A methionine juts from a helix of our target, a response regulator transcription factor from an unclassified Nitrospirota bacterium. Beside it run further nonpolar side chains, edged by lysines and an arginine, and against this surface a 79-residue minibinder lays its third and fourth helices. Every structure and binding effect here is predicted by computation, not measured in a laboratory.

The target sequence is: MSQIRVLLVDDSDMFLKVEERWLSKDPRVQIVGRTDSGQKAVEHVTRLSPDLVLMDVTIADMDGLETARKIKAKPGAPRIVLVTIETDASLRTEAYAIKVDGFLAKAQMSTDLLPLIQRLFPDS

The starting binder is: DEDEEEILEEVDEEVEDEDARRLLREYFRDIFRAMRLKENVEDVAEKFYESFKELNIDDEDIDIFLQLYYKVQARRRRR

The predicted pose of the binder on its target:
């Protein structure tokens, strides 16, 4: 069974624990790193080569969209799912322009995260 | 207020276990009180989230708490 290597980027300690809880329900998932910094997220992608990045849009030191843009600009970029408290049309338009692979509201993570991962990483 | 009462009604509708329902109602009353007092709402919510393991709260009810909590946070941050 192949592993899905996931990097978590969020400056909320509570939400990082919540993400870990939801992700633990998929045995294919391995959390390879966590950070509260967009700058460190770019470094971690290079060092850890994750398959998926779950990226909070509003991290403290860098706009999550800017972080996603920097990561996607490199060849072999991971899949990126943006996570946010609230979505609106402007944010969705920007996420589309960057070609992120998914977009989730935090309130809907319990129902939507694992189906999204299954869509991005179908079984073998 | 209206947002608090709506959330409490959702707890009443979604949580079947009487003890869990009473607990979640109390937690959300405290969360809304923290919001009105401009306290650190995330610290309060995190403390409640961490209590669920010790109190043997079912995963389904934990998910309801998290879904409603982030719904509250979304309304709070809307411009």
């Amino acid at each position: 069974m192949s592993q899905i290597r996931v990097l978590l980027v969020d400056d909320s300690d509570m939400f990082l624990k919540v993400e870990e809880r939801w992700l633990s329900k998929d045995p294919r998932v391995q959390i390879v790193g966590r950070t509260d910094s967009g700058q460190k997220a770019v470094e971690h992608v290079t060092r850890l080569s994750p398959d998926l990045v779950l990226m909070d849009v509003t991290i403290a030191d860098m706009d999550g969209l800017e972080t996603a843009r920097k990561i996607k600009a490199k060849p072999g970029a991971p899949r990126i799912v943006l996570v946010t408290i609230e979505t609106d049309a402007s944010l969705r338009t920007e996420a589309y322009a960057i070609k992120v692979d998914g977009f989730l509201a935090k309130a809907q993570m319990s129902t939507d995260l694992l189906p999204l991962i299954q869509r991005l990483f179908p079984d073998s | 207020d209206e947002d608090e009462e709506e959330i409490l009604e959702e707890v009443d509708e979604e949580v079947e276990d009487e003890d869990a329902r009473r607990l979640l109602r109390e937690y959300f009353r405290d969360i809304f009180r923290a919001m009105r007092l401009k306290e650190n709402v995330e610290d309060v919510a995190e403390k409640f989230y961490e209590s669920f393991k010790e109190l043997n709260i079912d995963d389904e009810d934990i998910d309801i708490f998290l879904q409603l909590y982030y719904k509250v946070q979304a309304r709070r941050r809307r411009r």

The first variant makes the changes E50H, Y69A, Q73D and R77L. In the starting binder, Glu50 forms a salt bridge with the target's Lys17, Tyr69 rests on its Met14, and Gln73 and Arg77 lie against its Ile85. Could you say whether this set is favourable for binding? No, it is predicted to be strongly unfavourable. The binder can no longer be placed reliably on the target, and no one change can be singled out for blame.

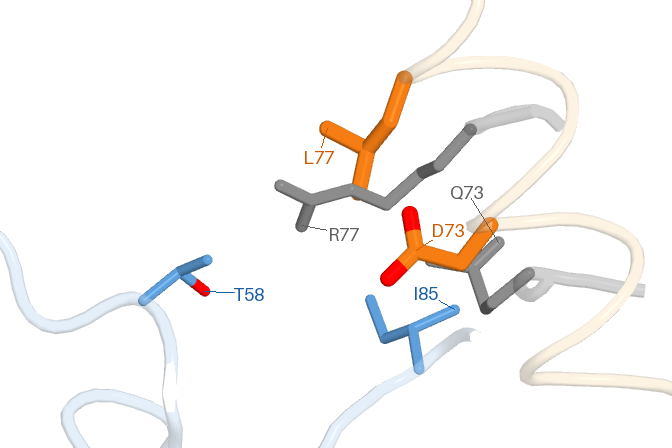
R77L and Q73D are shown near the target's Thr58 and Ile85, with old side chains in gray, new ones in orange and target residues in blue. In every panel, a dashed line is a polar contact in that particular model; the text goes by what most predictions agree on, which may be fewer bonds.

Back in the starting binder, Ala45 sits against the target's Met14, Phe65 grazes that methionine, Leu66 covers the target's Val18 and Trp22, and Arg77 meets its Ile85. What do A45L, F65A, L66Q and R77E together do to affinity? They lower it sharply in the prediction, and no dependable complex emerges. Putting a polar glutamine on a nonpolar patch may contribute, though the other changes could matter as much.

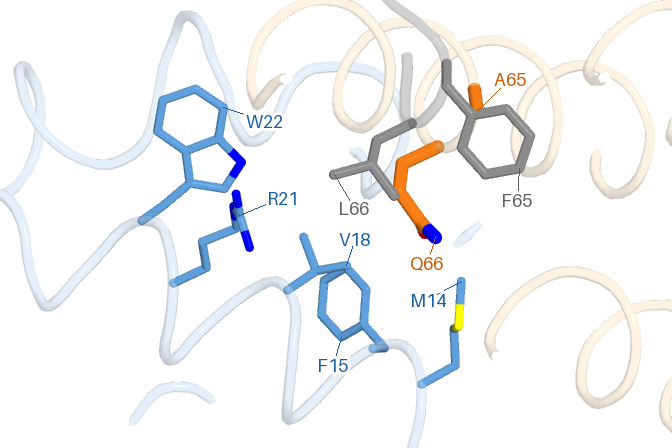
L66Q and F65A appear with the target's Met14, Phe15, Val18, Arg21 and Trp22.

Now take Y49F, Y69E, K71A and R78P. The binder's Tyr49 lies across the target's Val18 and Arg21, Tyr69 touches its Met14, Lys71 just brushes its Ala107, and Arg78 pairs with its Glu86. Keep or toss? Toss; predicted binding is far worse, and the binder's position is uncertain. A charge beside the methionine and a proline in a helix are both plausible causes, so we learn little about Y49F itself.

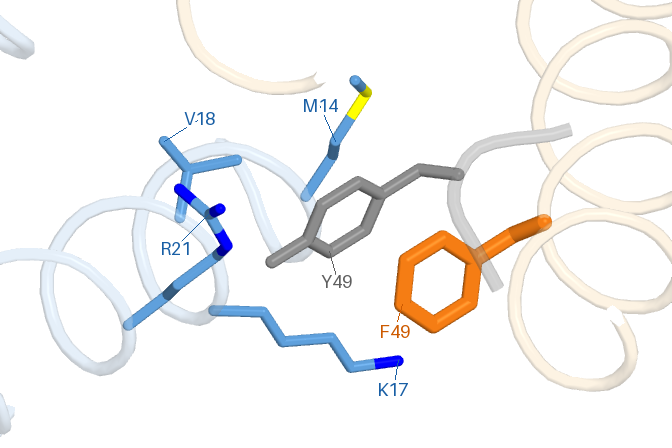
Y49F, with the variant laid onto the earlier design's pose, is shown beside the target's Met14, Lys17, Val18 and Arg21.

The binder's Ala45 offers only a methyl group to the target's Met14. Does A45M favour or disfavour binding? It disfavours it, as computed. Met45 still touches that methionine, and the binder's Tyr49 now reaches it too, but Tyr69 loses its hold there. The longer side chain probably rearranges a space that was already well filled.

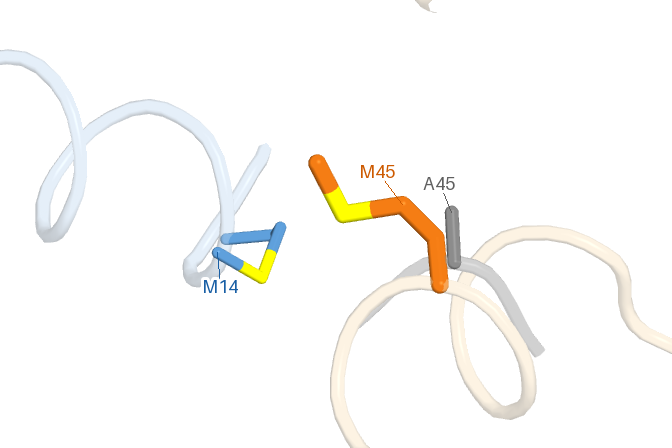
A45M is shown next to the target's Met14.

Does Y49E, which puts a carboxylate in place of the ring lying on the target's Val18 and Arg21, raise binding? It doesn't; it lowers predicted binding a great deal. Glu49 gives up both contacts and only skims the target's Met14. An acid might seem a natural partner for arginine, but the likely need here is a broad surface to cover the valine and the hydrocarbon stem of the arginine.

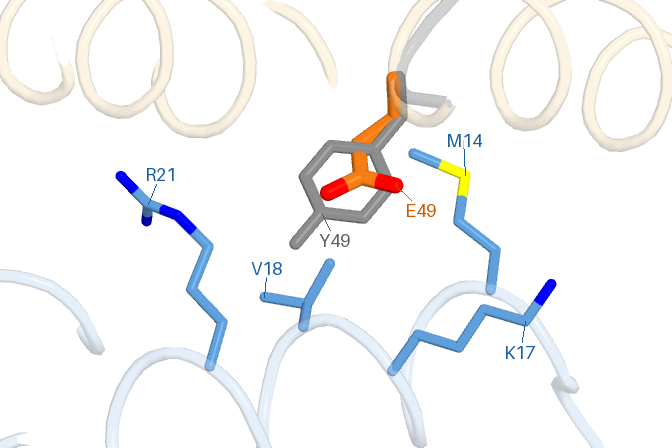
Y49E is drawn with the target's Met14, Lys17, Val18 and Arg21.

On the binder's fourth helix, Gln67 makes only glancing contact with the target's Ala107. Would you call Q67S a favourable change? Yes, the prediction is favourable, and this variant replaces the starting design as the running best. Ser67 forms a hydrogen bond to the backbone of Ala107. A short side chain seems to put its hydroxyl at a suitable distance, with less flexibility to lose than glutamine has.

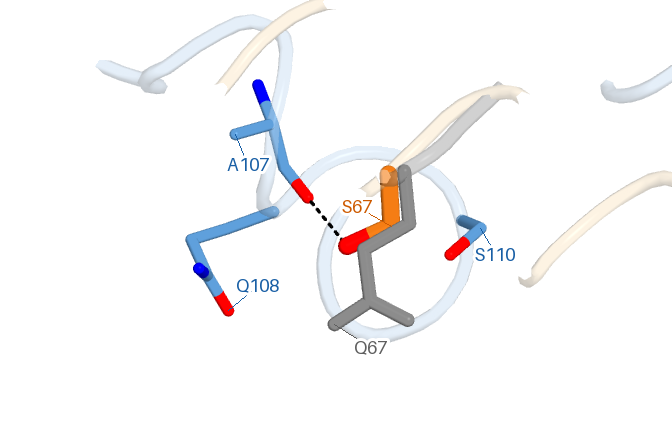
Q67S is shown with the target's Ala107, Gln108 and Ser110.

With Ser67 carried forward, consider E2K, R21K, Y49W and R77A. The binder's Glu2 and its own Arg21, on the first and second helices, have no lasting contact with the target. Tyr49 lies on the target's Val18 and Arg21, while Arg77 now only brushes its Thr58, Ile85 and Glu86. What does this set do to affinity? It lowers the predicted affinity.

Both new lysines stay out of the interface, and Ala77 grazes the target's Ile85 and Glu86. Trp49 keeps the tyrosine's partners and adds the target's Lys17, which loses its salt bridge to the binder's Glu50, while Ser67 gains a hydrogen bond to the target's Ser110. The larger ring may disturb its neighbours, but this variant alone cannot establish that.

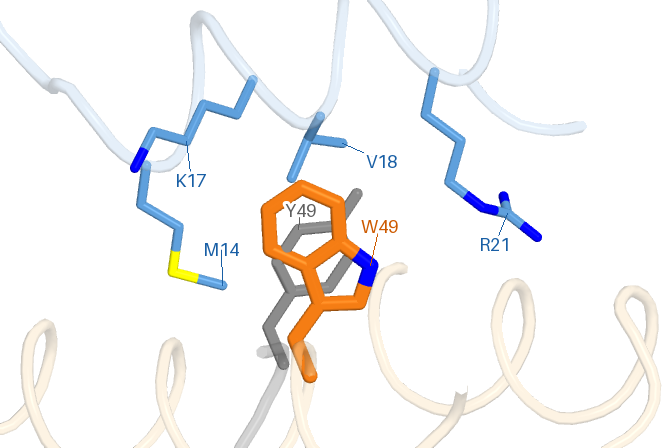
Y49W, from the combined variant, appears among the target's Met14, Lys17, Val18 and Arg21.

Suppose Y49W comes alone, again replacing the tyrosine over the target's Val18 and Arg21. Do we keep it or toss it? Toss it; modelled binding worsens. Trp49 touches the same residues, and Ser67 again picks up the target's Ser110, so the contacts do not explain the loss. Perhaps the bulkier indole simply fits less comfortably than tyrosine.

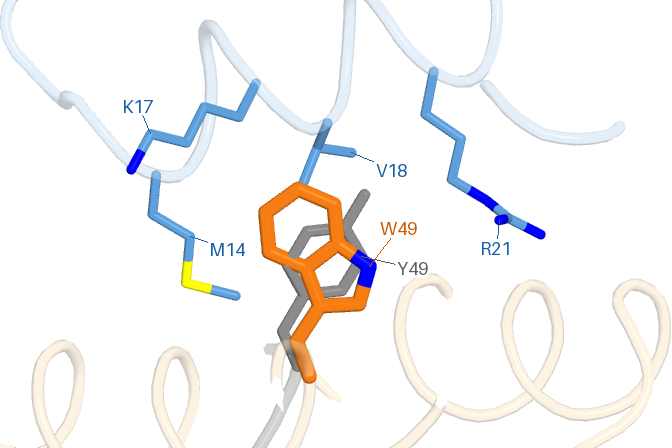
Y49W alone is shown with the target's Met14, Lys17, Val18 and Arg21.

Phe32, on the binder's second helix, has no regular partner on the target. Does F32Y favour or disfavour binding? It does neither, with predicted binding about the same, and the running best keeps its phenylalanine. Tyr32 also stays clear of the target, so its added hydroxyl presumably has nothing to offer the interface.

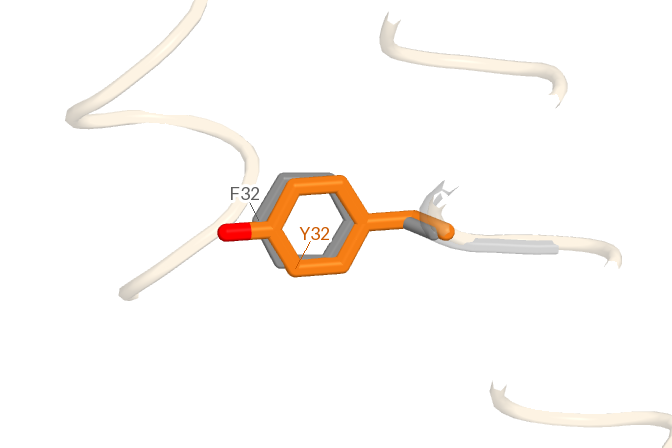
F32Y is shown with no target residue near enough to be drawn.

The next variant combines E42S, D59V, I62P and Y70E. The binder's Glu42 hydrogen-bonds to the target's Ser12 and touches its Met14. Asp59 forms salt bridges with the target's Arg21 and Lys25, plus a backbone hydrogen bond with that arginine, on which Ile62 also leans. Tyr70 nestles among the target's Phe15, Lys106 and Ala107. Does the combination raise binding? It doesn't; computed binding falls steeply, with no trustworthy arrangement of the two proteins. Lost charge pairing, a lost aromatic ring and a proline in the fourth helix could each play a part.

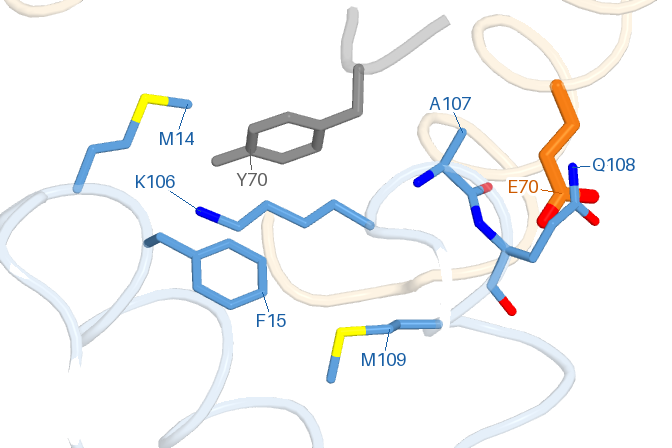
Y70E, with the variant overlaid on the earlier design's pose, is drawn near the target's Met14, Phe15, Lys106, Ala107, Gln108 and Met109.

The binder's Ile62 presses against the target's Arg21. Could you say whether I62R is favourable? No, it is expected to be very unfavourable. Arg62 hardly reaches that arginine, and the binder's Tyr49 loses contact with it as well. Repulsion between like charges may be moving the target's side chain away from its nonpolar support.

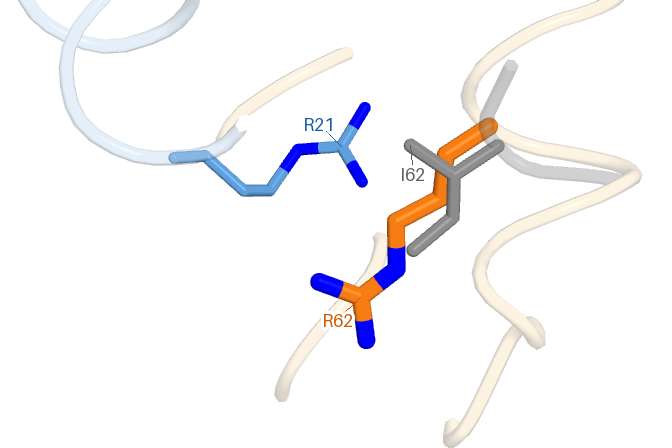
I62R is shown beside the target's Arg21.

Leu66 of the binder rests on the target's Val18 and Trp22. What does L66Y do to affinity? It greatly lowers the modelled affinity. Tyr66 keeps Val18 but trades Trp22 for the target's Met14. Meanwhile the binder's Glu46 comes off that methionine, and Tyr49 shifts from the target's Arg21 to its Lys17. The ring appears too large for the leucine's place, so the surrounding packing gives way.

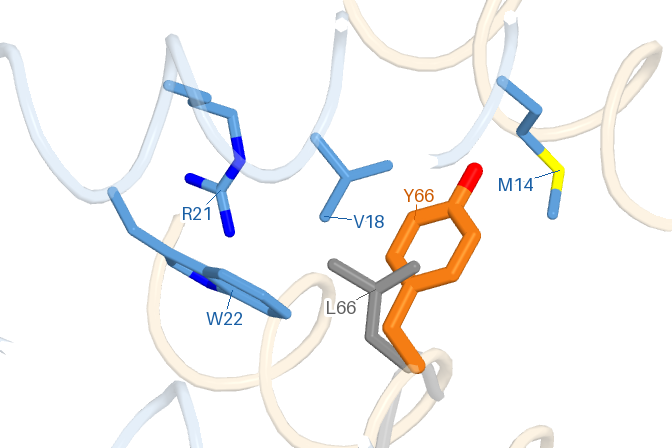
L66Y appears with the target's Met14, Val18, Arg21 and Trp22.

L66M puts a flexible, unbranched nonpolar chain where that leucine meets the target's Val18 and Trp22. Keep or toss? Toss; predicted binding worsens, though less than with tyrosine. Met66 holds Val18 but not Trp22, and the binder's Tyr49 again lets go of the target's Arg21. Both replacements suggest that leucine's compact, branched shape matters along with its greasiness.

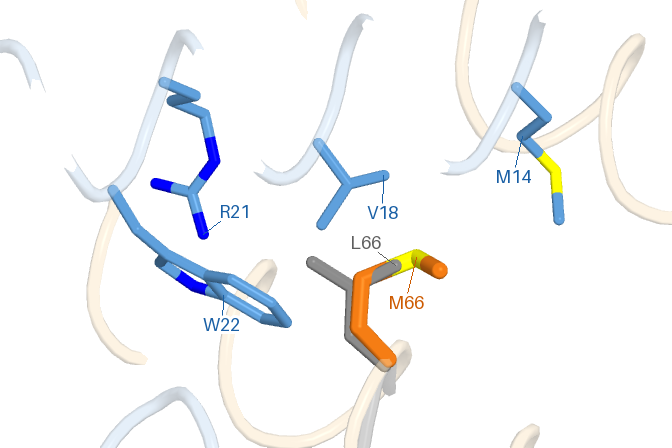
L66M is drawn against the target's Met14, Val18, Arg21 and Trp22.

Now consider A45R, E46A, A74P and R77E. The binder's Ala45 and Glu46 both touch the target's Met14, and Glu46 also pairs with its Lys17. Ala74 sits on the target's Ile85, with Arg77 loosely alongside. Do these changes favour or disfavour binding? They heavily disfavour it in the prediction, which settles on no reliable complex. Crowding at the methionine, a missing salt bridge and a proline-distorted helix are all candidates that we cannot separate.

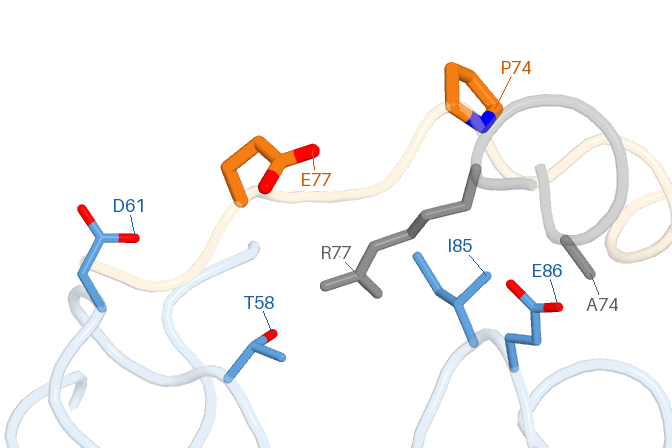
R77E and A74P, with the variant placed on the earlier design's pose, are shown near the target's Thr58, Asp61, Ile85 and Glu86.

Another variant carries Y49L, D63P, A74R and R77Q. The binder's Asp63 forms salt bridges with the target's Arg21 and Lys25, hydrogen-bonds to its Trp22 and touches its Ser110. Tyr49 covers the target's Val18 and Arg21, Ala74 meets its Ile85, and Arg77 skims that same region. Does this raise binding? It doesn't; predicted binding drops a long way, and the binder's placement is too uncertain to read contacts from. Exchanging a well-connected aspartate for a helix-breaking proline is a reasonable suspect, though it is not tested alone.

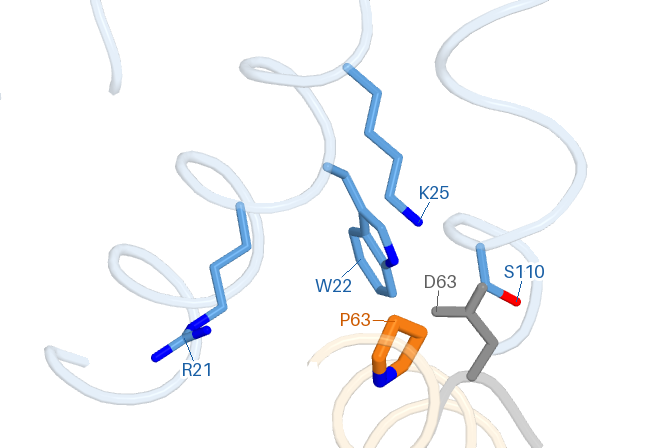
D63P is shown with the target's Arg21, Trp22, Lys25 and Ser110.

The binder's Gln73 lies against Ile85, in a loop of the target. Is Q73Y a favourable change? No, it is computed to be unfavourable. Tyr73 still rests on that isoleucine, and the contacts offer no explanation for the decline.

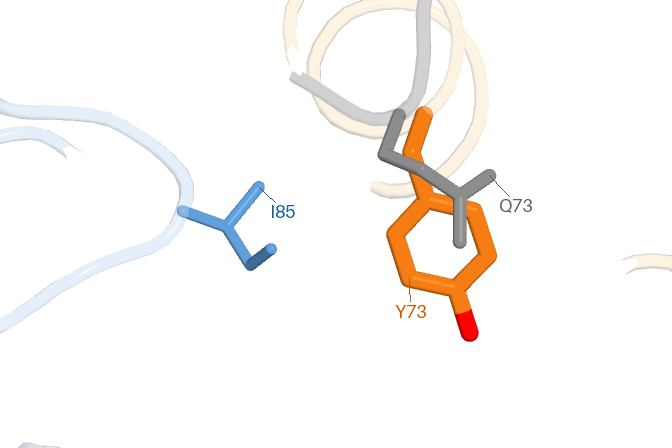
Q73Y appears beside the target's Ile85.

Take E18P, D43A, F48H and R77A. Glu18, on the binder's second helix, and Asp43 and Phe48, on its third, make no sustained contact with the target, while Arg77 lightly touches the target's Thr58, Ile85 and Glu86. What do these changes do to affinity? They raise the predicted affinity, and the variant becomes the running best. Pro18, Ala43 and His48 remain outside the interface, and Ala77 only grazes Ile85, so no new contact accounts for the gain. An effect on the binder's own fold is possible, but the credit belongs to the set as a whole.

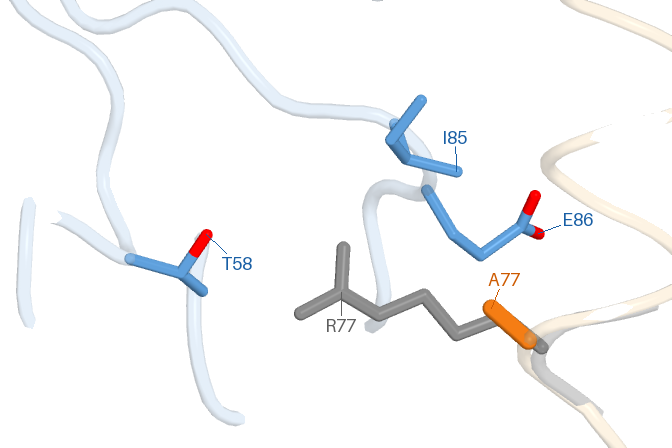
R77A is shown near the target's Thr58, Ile85 and Glu86.

That variant is the best overall. It carries E18P, D43A, F48H, Q67S and R77A, and is predicted to bind better than the start, through a confidently modelled interface.

Its sequence is: DEDEEEILEEVDEEVEDPDARRLLREYFRDIFRAMRLKENVEAVAEKHYESFKELNIDDEDIDIFLSLYYKVQARRARR

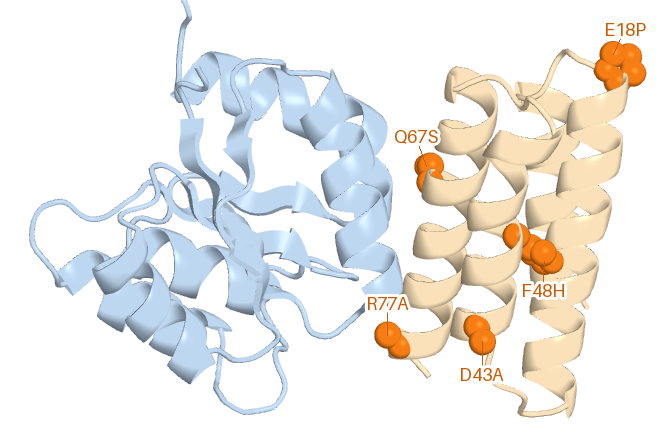
The whole final complex is shown with the target in pale blue, the binder in pale orange and the side chains that differ from the start as orange spheres.

So what does this target want from a binder? Around its Val18, Arg21 and Trp22, the predictions favour closely fitted packing from the binder's tyrosine at 49, isoleucine at 62 and leucine at 66. They prefer alanine to methionine at 45, facing the target's Met14, and a short serine at 67 that can bond to the backbone of its Ala107. Single changes support each of these preferences.

Other positions are supported only by modelled contacts and combined changes. The binder's acidic Glu46 and Glu50 pair with the target's Lys17, Asp59 and Asp63 with its Arg21 and Lys25, and the basic Arg78 with its Glu86. Glu42 bonds to the target's Ser12, the aromatic Tyr69 and Tyr70 cover its Met14 and the patch around its Phe15, and the small Ala74 meets its Ile85.

The predictions argue against an acid at binder position 49, a positive charge at 62, and larger or longer side chains at 45, 49, 66 and 73. Every variant with a proline in the fourth helix also fares badly, though always in the company of other changes. What they favour is a snug nonpolar centre, bordered by acids that meet the target's basic edge.